# Designing a minibinder against a SPOR domain-containing protein

The target is a SPOR domain-containing protein from Cyanophyceae.

Target sequence: MVGNLNLDPSLTTQFSILKKGSFKSCHIYLPGLPKPVGAIAYGGRYYSCVRFYTDFDSAQRGAQRLIERGNPILLTQVPKGLILWVFEPDARVA

Starting binder sequence: MFIEFDKEELKEFLIFMKKKPDEAYKIFKKIDFESLLPLIKKDKKIVKALIEFFEDNSDRFFGEDDNKFLNFYVYLKALEDNQ

The two are predicted to dock like this:
């Protein structure tokens, strides 16, 4: 079987920063935690906040570590840097 | 020890923090954010002012290992979006 080893060059971009307005901020409950936390909703999923980074390369390394463990991630932007978010499959909307 | 505000003190602090963000940082580290929630939950202007301040100063505030300020900021964003 030969054939589909030609990768789309756009796949070399590992992470995209979400556009403003494409996600919604919300509160969620996580298992075992009595108080809700801040989160974002995107694509029918909920993501919790992991860490802030002052530059894209640092955020990329942080995101890569989570992806290697099988966790879907998102990046969002604030004026001075990036926020890394991780998918929470057991979240309940508060 | 934790610092608590009444509403007038919070409004004065919002003015102070814009003028002196490094000094405000030292004070914010002592604030019990749970004590602020009753003062801010129904005041859209205060929520917006805090959000803008944290966004303008995220390099100072969001780098902490315990994420205290980052978690408060994302909580505020959810309050804003649920109005």
């Amino acid at each position: 079987m030969v054939g589909n080893l030609n990768l789309d060059p756009s796949l070399t971009t590992q992470f995209s920063i979400l556009k403003k307005g494409s996600f919604k901020s919300c509160h969620i409950y996580l298992p075992g935690l009595p108080k809700p936390v801040g989160a974002i909703a995107y694509g029918g999923r909920y993501y919790s906040c992991v860490r802030f980074y002052t530059d894209f390369d640092s955020a990329q390394r942080g995101a890569q570590r989570l992806i290697e463990r099988g966790n879907p991630i998102l990046l969002t932007q604030v004026p001075k840097g990036l926020i890394l978010w991780v998918f929470e499959p057991d979240a309940r909307v508060a | 020890m934790f610092i608590e505000f009444d509403k007038e003190e919070l409004k004065e602090f919002l003015i102070f923090m814009k003028k002196k963000p490094d000094e405000a940082y030292k004070i914010f580290k002592k604030i019990d954010f749970e004590s602020l929630l009753p003062l801010i939950k129904k005041d859209k202007k205060i929520v917006k002012a805090l959000i803008e301040f944290f966004e303008d100063n995220s390099d100072r505030f969001f780098g902490e290992d315990d994420n205290k300020f980052l978690n408060f900021y994302v909580y505020l964003k959810a309050l804003e979006d649920n109005q």

The structures here are modeled, and every effect on binding is a prediction drawn from them, not a measurement.

## Helices 3 to 5 and the loop beside target F52

Variant 1 makes F62→K + A78→V in the starting binder, the first template. Loop residue F62 rests against target F52, and A78 in helix 5 lies on the target strand S25, C26 and H27. The predicted interaction suffers greatly, and no reliable bound arrangement emerges. Losing an aromatic pairing is a plausible cause, but the two changes cannot be separated.

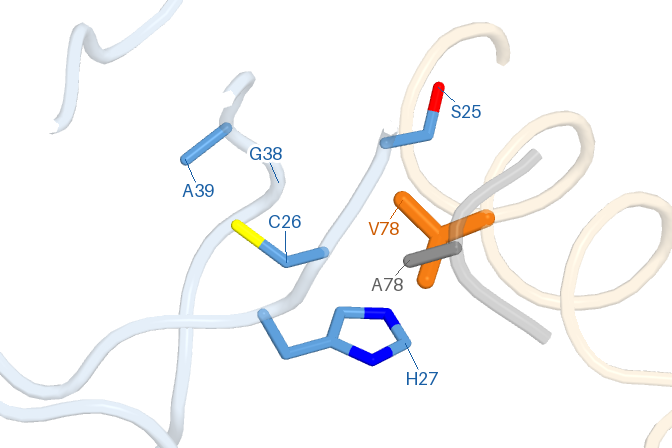
A78→V beside target S25, C26 and H27, with the old side chain gray, the new one orange and target residues blue. In every panel, a dashed line is a polar contact in that particular model; the discussion ignores those that don't recur across predictions.

Variant 2 is A49→E + E55→D + N71→Q. Only E55, in helix 4, has a steady partner, target P79. The predicted interface is better than the template's. D55 keeps the P79 contact, Q71 grazes target C49, and E49 has no steady partner. Binder Y75 gains contacts with target P36 and V37, suggesting that helix 5 settles more snugly. All three changes enter the template.

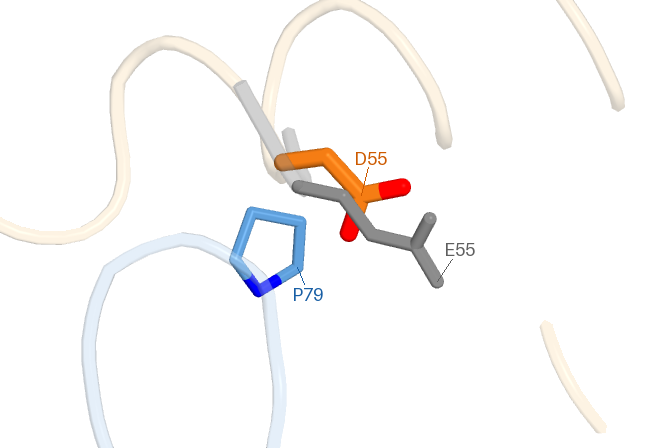
E55→D beside target P79.

Variant 3 is E34→W + N67→G + A78→V. E34 in helix 3 forms a salt bridge with target K35, N67 in helix 5 hydrogen-bonds to the backbone of target V50, and A78 covers target S25 to H27. The binder is predicted to hold on far more loosely than the template, and cannot be placed with confidence. Lost polar contacts or a helix loosened by glycine could contribute.

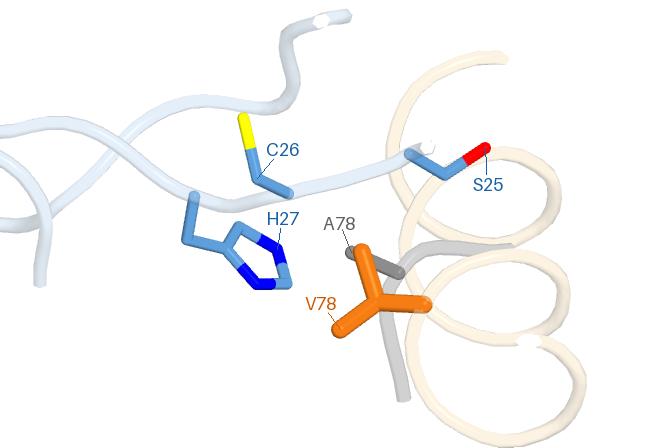
A78→V beside target S25, C26 and H27.

Variant 4 alters helix 5 with V74→T + D81→H. V74 nestles against target G38, C49 and W85, while D81 hydrogen-bonds to target S25. The computed interaction suffers severely, leaving no dependable complex. Threonine may bring a hydroxyl into a largely nonpolar site, and histidine may fail to reproduce the aspartate's bond.

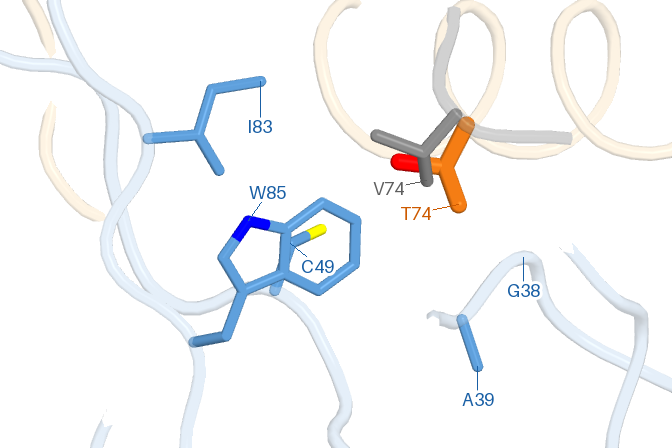
V74→T, laid onto the template's pose, among target G38, C49, I83 and W85.

Variant 5 is E34→K + F62→W, replacing the partners of target K35 and F52. The modeled interface is far worse than the template's. W62 still meets F52, but K34 puts a positive charge near K35, and binder Y75 loses target V37. Repulsion in place of a salt bridge is a likely contributor, though the bulkier ring may also matter.

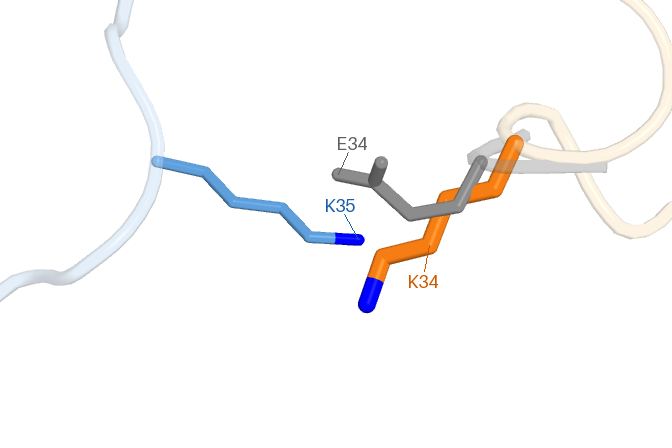
E34→K beside target K35.

## The target strand at S25 and the basic residues K80 and R51

Variant 6 is L70→I + A78→P, both in helix 5. L70 contacts target C49, R51, F52 and I83, and A78 lies over target S25 to H27. The binder is expected to hold on about as tightly as the template, which is retained. I70 loses only R51, and P78 keeps all of alanine's partners. Binder N67 loses its bond to target V50, and binder D81 its packing against S25. Proline usually disrupts helices, but may cost little this near the chain's end.

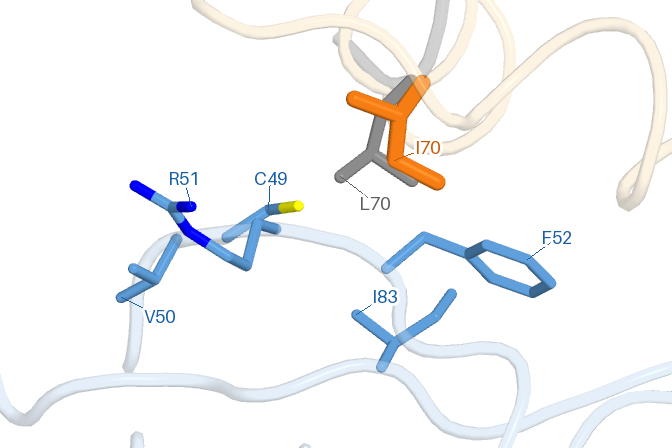
L70→I among target C49, R51, F52 and I83.

Variant 7 is K77→L + A78→S. K77 only brushes target S25, whereas A78 spans S25 to H27. The predicted interaction suffers greatly. L77 remains peripheral, and S78 loses H27. Binder Y75 gives up its backbone hydrogen bond with H27 and its contact with target P36, and binder E34 no longer packs against K35, although binder Q71 gains a bond to the backbone of target G38. Serine, polar and less inclined to form helices, may unseat this segment.

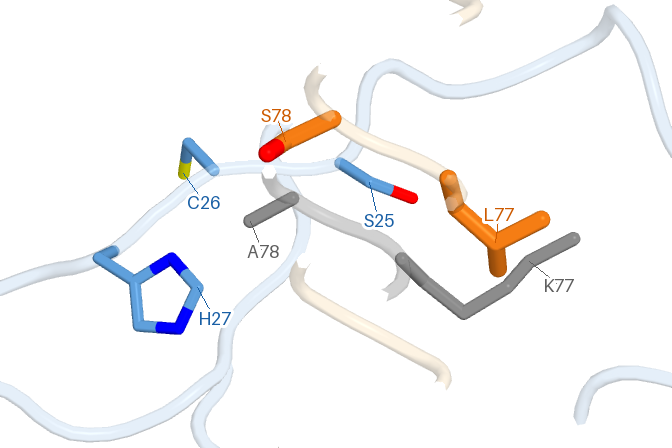
K77→L + A78→S beside target S25, C26 and H27.

Variant 8 is D59→Y + K77→E + N82→L. D59 in helix 4 forms a salt bridge with target K80, K77 skims target S25, and N82 hydrogen-bonds to that serine's backbone. The computed interface is far worse than the template's, with no trustworthy placement. Removing polar links on separate helices may be responsible.

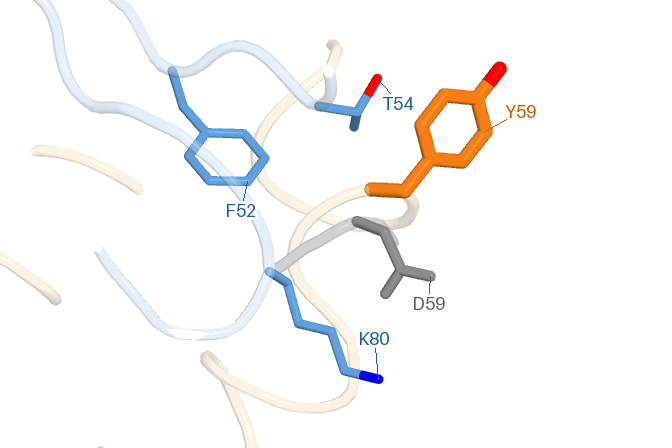
D59→Y near target F52, T54 and K80.

Variant 9 is D55→E + F62→I + D81→Q, at positions touching target P79, F52 and S25, respectively. The modeled binder holds on much more loosely than the template. Yet E55 keeps P79, I62 reaches target F52 and T54, and Q81 touches target K24 and S25 and bonds to the S25 backbone. These contacts do not explain the loss.

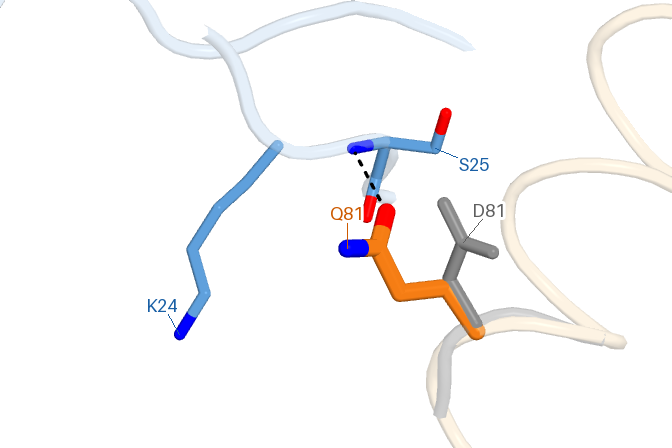
D81→Q beside target K24 and S25.

Variant 10 is E64→F + D81→R. Loop residue E64 forms a salt bridge with target R51, and D81 bonds to target S25. The predicted interaction suffers heavily, and the binder's position becomes uncertain. Removing two acids and adding an arginine probably suits this lysine- and arginine-bearing site poorly.

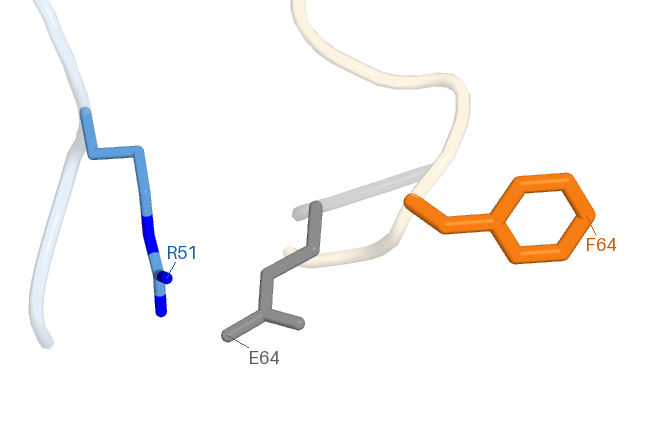
E64→F, laid onto the template's pose, beside target R51.

Variant 11 is S58→V + F62→E + N82→H. S58 in helix 4 and F62 both lean on target F52, while N82 bonds to the backbone of target S25. The expected interface is far worse than the template's. V58 touches target F52 and K80, and E62 keeps F52 and hydrogen-bonds to target T54, but approaches the target's own D55. H82 has no steady partner, and binder Y73 loses target V78. Repulsion between the acids, together with the lost contacts, may outweigh the new bonds.

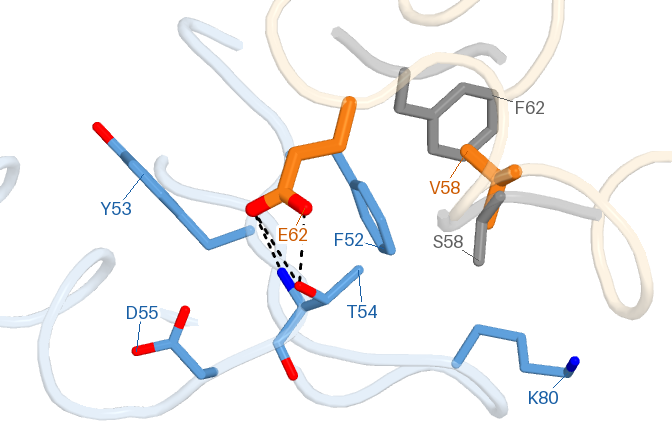
S58→V + F62→E near target F52, T54, D55 and K80, with the old binder laid onto the new pose.

Variant 12 is K77→M + L79→M + D81→L. K77 grazes target S25, L79 rests on target H27, and D81 bonds to S25. The binder is predicted to hold on more loosely than the template. M77 still only grazes S25, M79 scarcely reaches H27, and L81 touches S25 without bonding. The missing hydrogen bond and thinner packing are plausible causes.

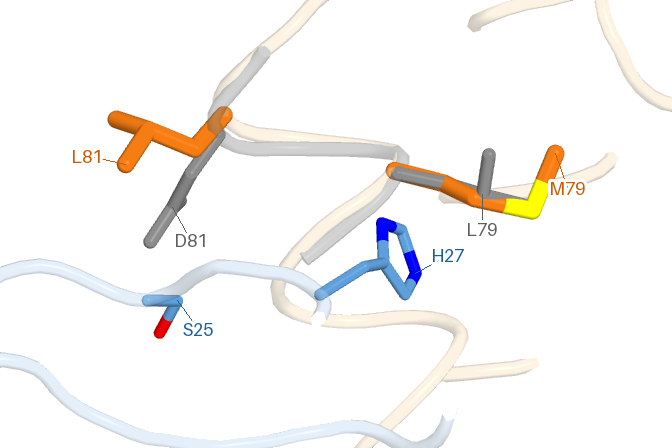
L79→M + D81→L beside target S25 and H27.

## The target loops at P79 and K35

Variant 13 is D55→E + Q71→N, restoring two starting residues. D55 sits against target P79, and Q71 lightly touches target C49. The computed interaction suffers. Both contacts persist, but binder Y75 loses target V37. Because E49 remains, the comparison suggests that D55, Q71 or both contribute to the gain in variant 2, perhaps by positioning Y75.

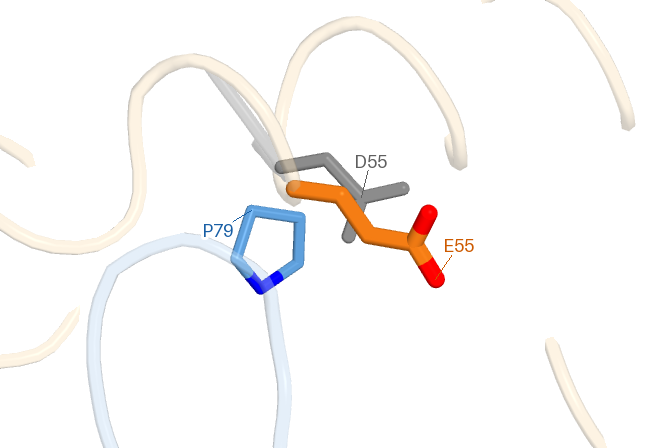
D55→E beside target P79.

Variant 14 is F28→L + E34→Y. F28 in helix 2 has no steady target contact, while E34 packs against target K35 and pairs with its charge. The predicted interface is better than the template's. Y34 lies against K35 and hydrogen-bonds to the backbone of target P36. Ring packing and this bond may more than repay the lost salt bridge, although L28, still without a target partner, could act through the fold. Both changes enter the template.

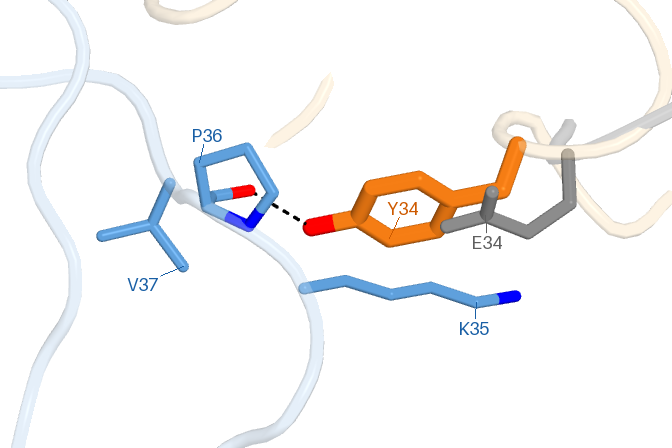
E34→Y beside target K35, P36 and V37.

Variant 15 is Y34→S + D65→E + Y75→N. Y34 engages target K35 and P36, and loop residue D65 has no steady partner. Y75 spreads over target H27, P36 and V37, with a backbone hydrogen bond to H27. The modeled binder holds on more loosely than the template. Neither S34 nor E65 makes steady contact, while N75 bonds to H27 and the backbone of target G38. These bonds apparently cannot replace the packing of two rings.

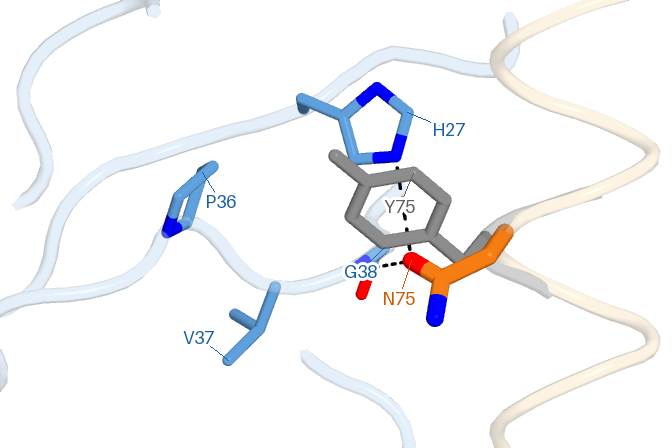
Y75→N among target H27, P36, V37 and G38.

## The patches around target F52 and S25 to H27

Variant 16 is F62→H + D81→N. F62 contacts target F52, and D81 bonds to both the side chain and backbone of target S25. The predicted interaction suffers greatly, and no convincing complex forms. Both replacements roughly preserve shape, so the ring's nonpolar character, the acid's charge or both may matter.

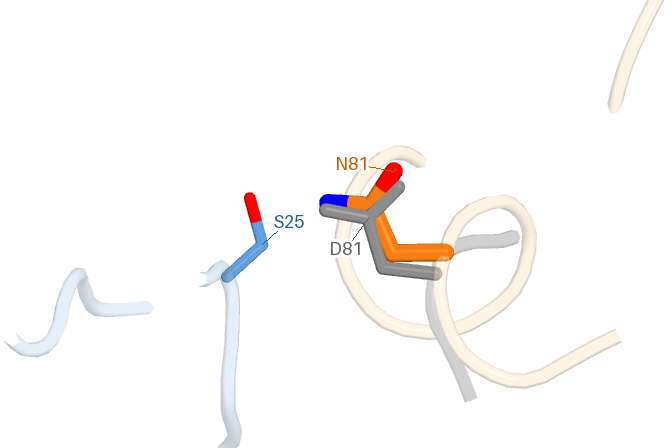
D81→N, laid onto the template's pose, beside target S25.

Variant 17 is A78→V + L79→Y. A78 lies along target S25 to H27, and L79 touches H27. The computed interface is about equal to that of the template, which is retained. Both new residues keep those contacts. Valine can therefore fit here, suggesting that its companion changes drive the losses in variants 1 and 3, although the templates differ.

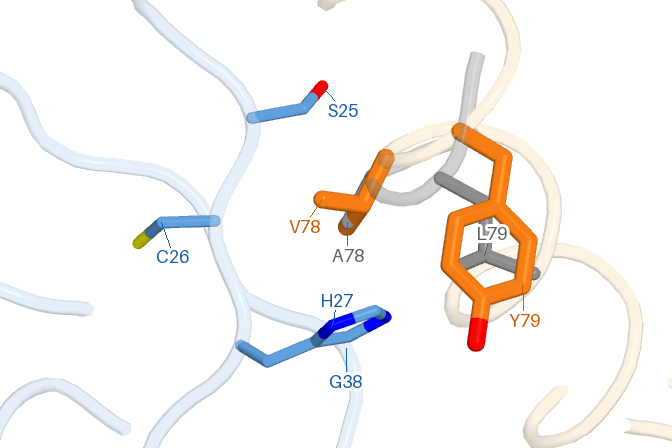
A78→V + L79→Y beside target S25, C26, H27 and G38.

Variant 18 is D59→N + F62→Y + E64→L. D59 pairs with the charge of target K80, F62 meets target F52, and E64 lies against target R51. The binder is expected to hold on far more loosely than the template. N59 and L64 lose steady contact, and Y62 trades F52 for target T54. The combined loss of these partners probably explains the decline.

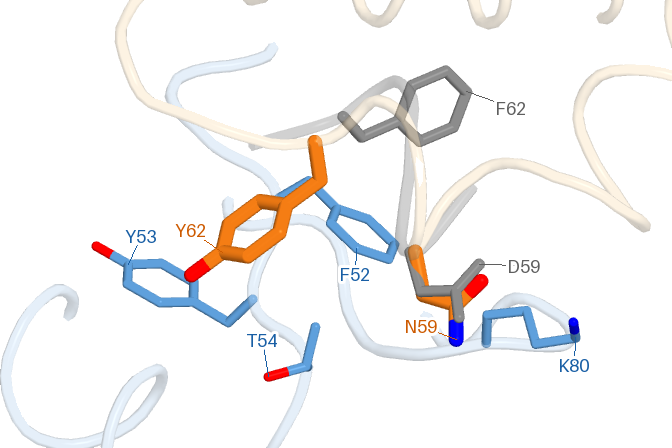
D59→N + F62→Y near target F52, T54 and K80.

Variant 19 is S58→I + N67→A + A78→L. S58 touches target F52, N67 now only brushes target V50, and A78 covers target S25 to H27. The modeled interaction suffers severely, with no reliable binding position. Larger side chains at 58 or 78 may crowd the target, but no single change is isolated.

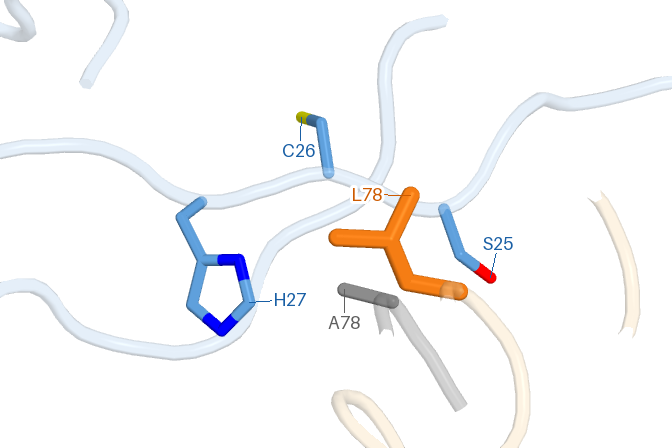
A78→L beside target S25, C26 and H27.

## The whole interface

The best design carries F28→L + E34→Y + A49→E + E55→D + N71→Q, from variants 2 and 14. It is predicted to bind better than the start, and its interface is modeled with confidence.

Final binder sequence: MFIEFDKEELKEFLIFMKKKPDEAYKILKKIDFYSLLPLIKKDKKIVKELIEFFDDNSDRFFGEDDNKFLQFYVYLKALEDNQ

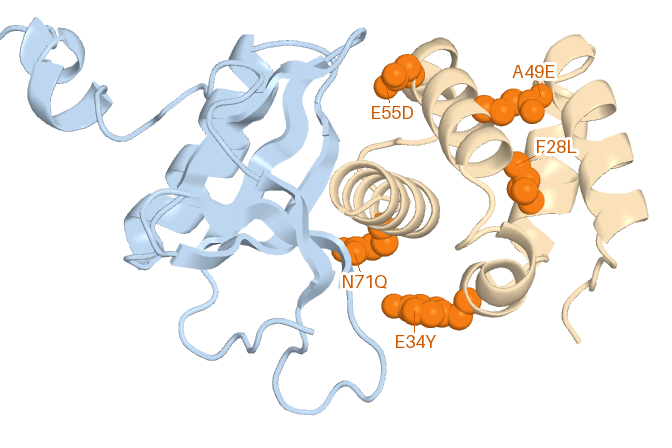
The final complex, with the target pale blue, the binder pale orange and side chains that differ from the start as orange spheres.

The predictions favor a largely nonpolar face on binder helix 5. L70, Y73 and V74 cover the target patch containing C49, F52, V78, I83 and W85, while the Y75 ring spans target H27, P36 and V37. Position 70 appears to accept isoleucine, and 79 tyrosine. Position 78 suits a compact nonpolar residue, with alanine, proline and valine all appearing in comparable designs.

Around this face, the models favor binder F62 against target F52, acids at 59 and 64 near target K80 and R51, and D81 bonding to target S25. They also favor binder Y34 beside target K35 and P36, in the company of L28, and binder D55 together with Q71.

Every variant replacing binder F62 or D81 is predicted to fare worse, although each also carries other changes. With the same caution, the predictions argue against a positive charge facing target K35, polar residues at binder positions 74 and 78, leucine at 78, added bulk at 58, and exchanging the tyrosines at 34 and 75 for small polar side chains.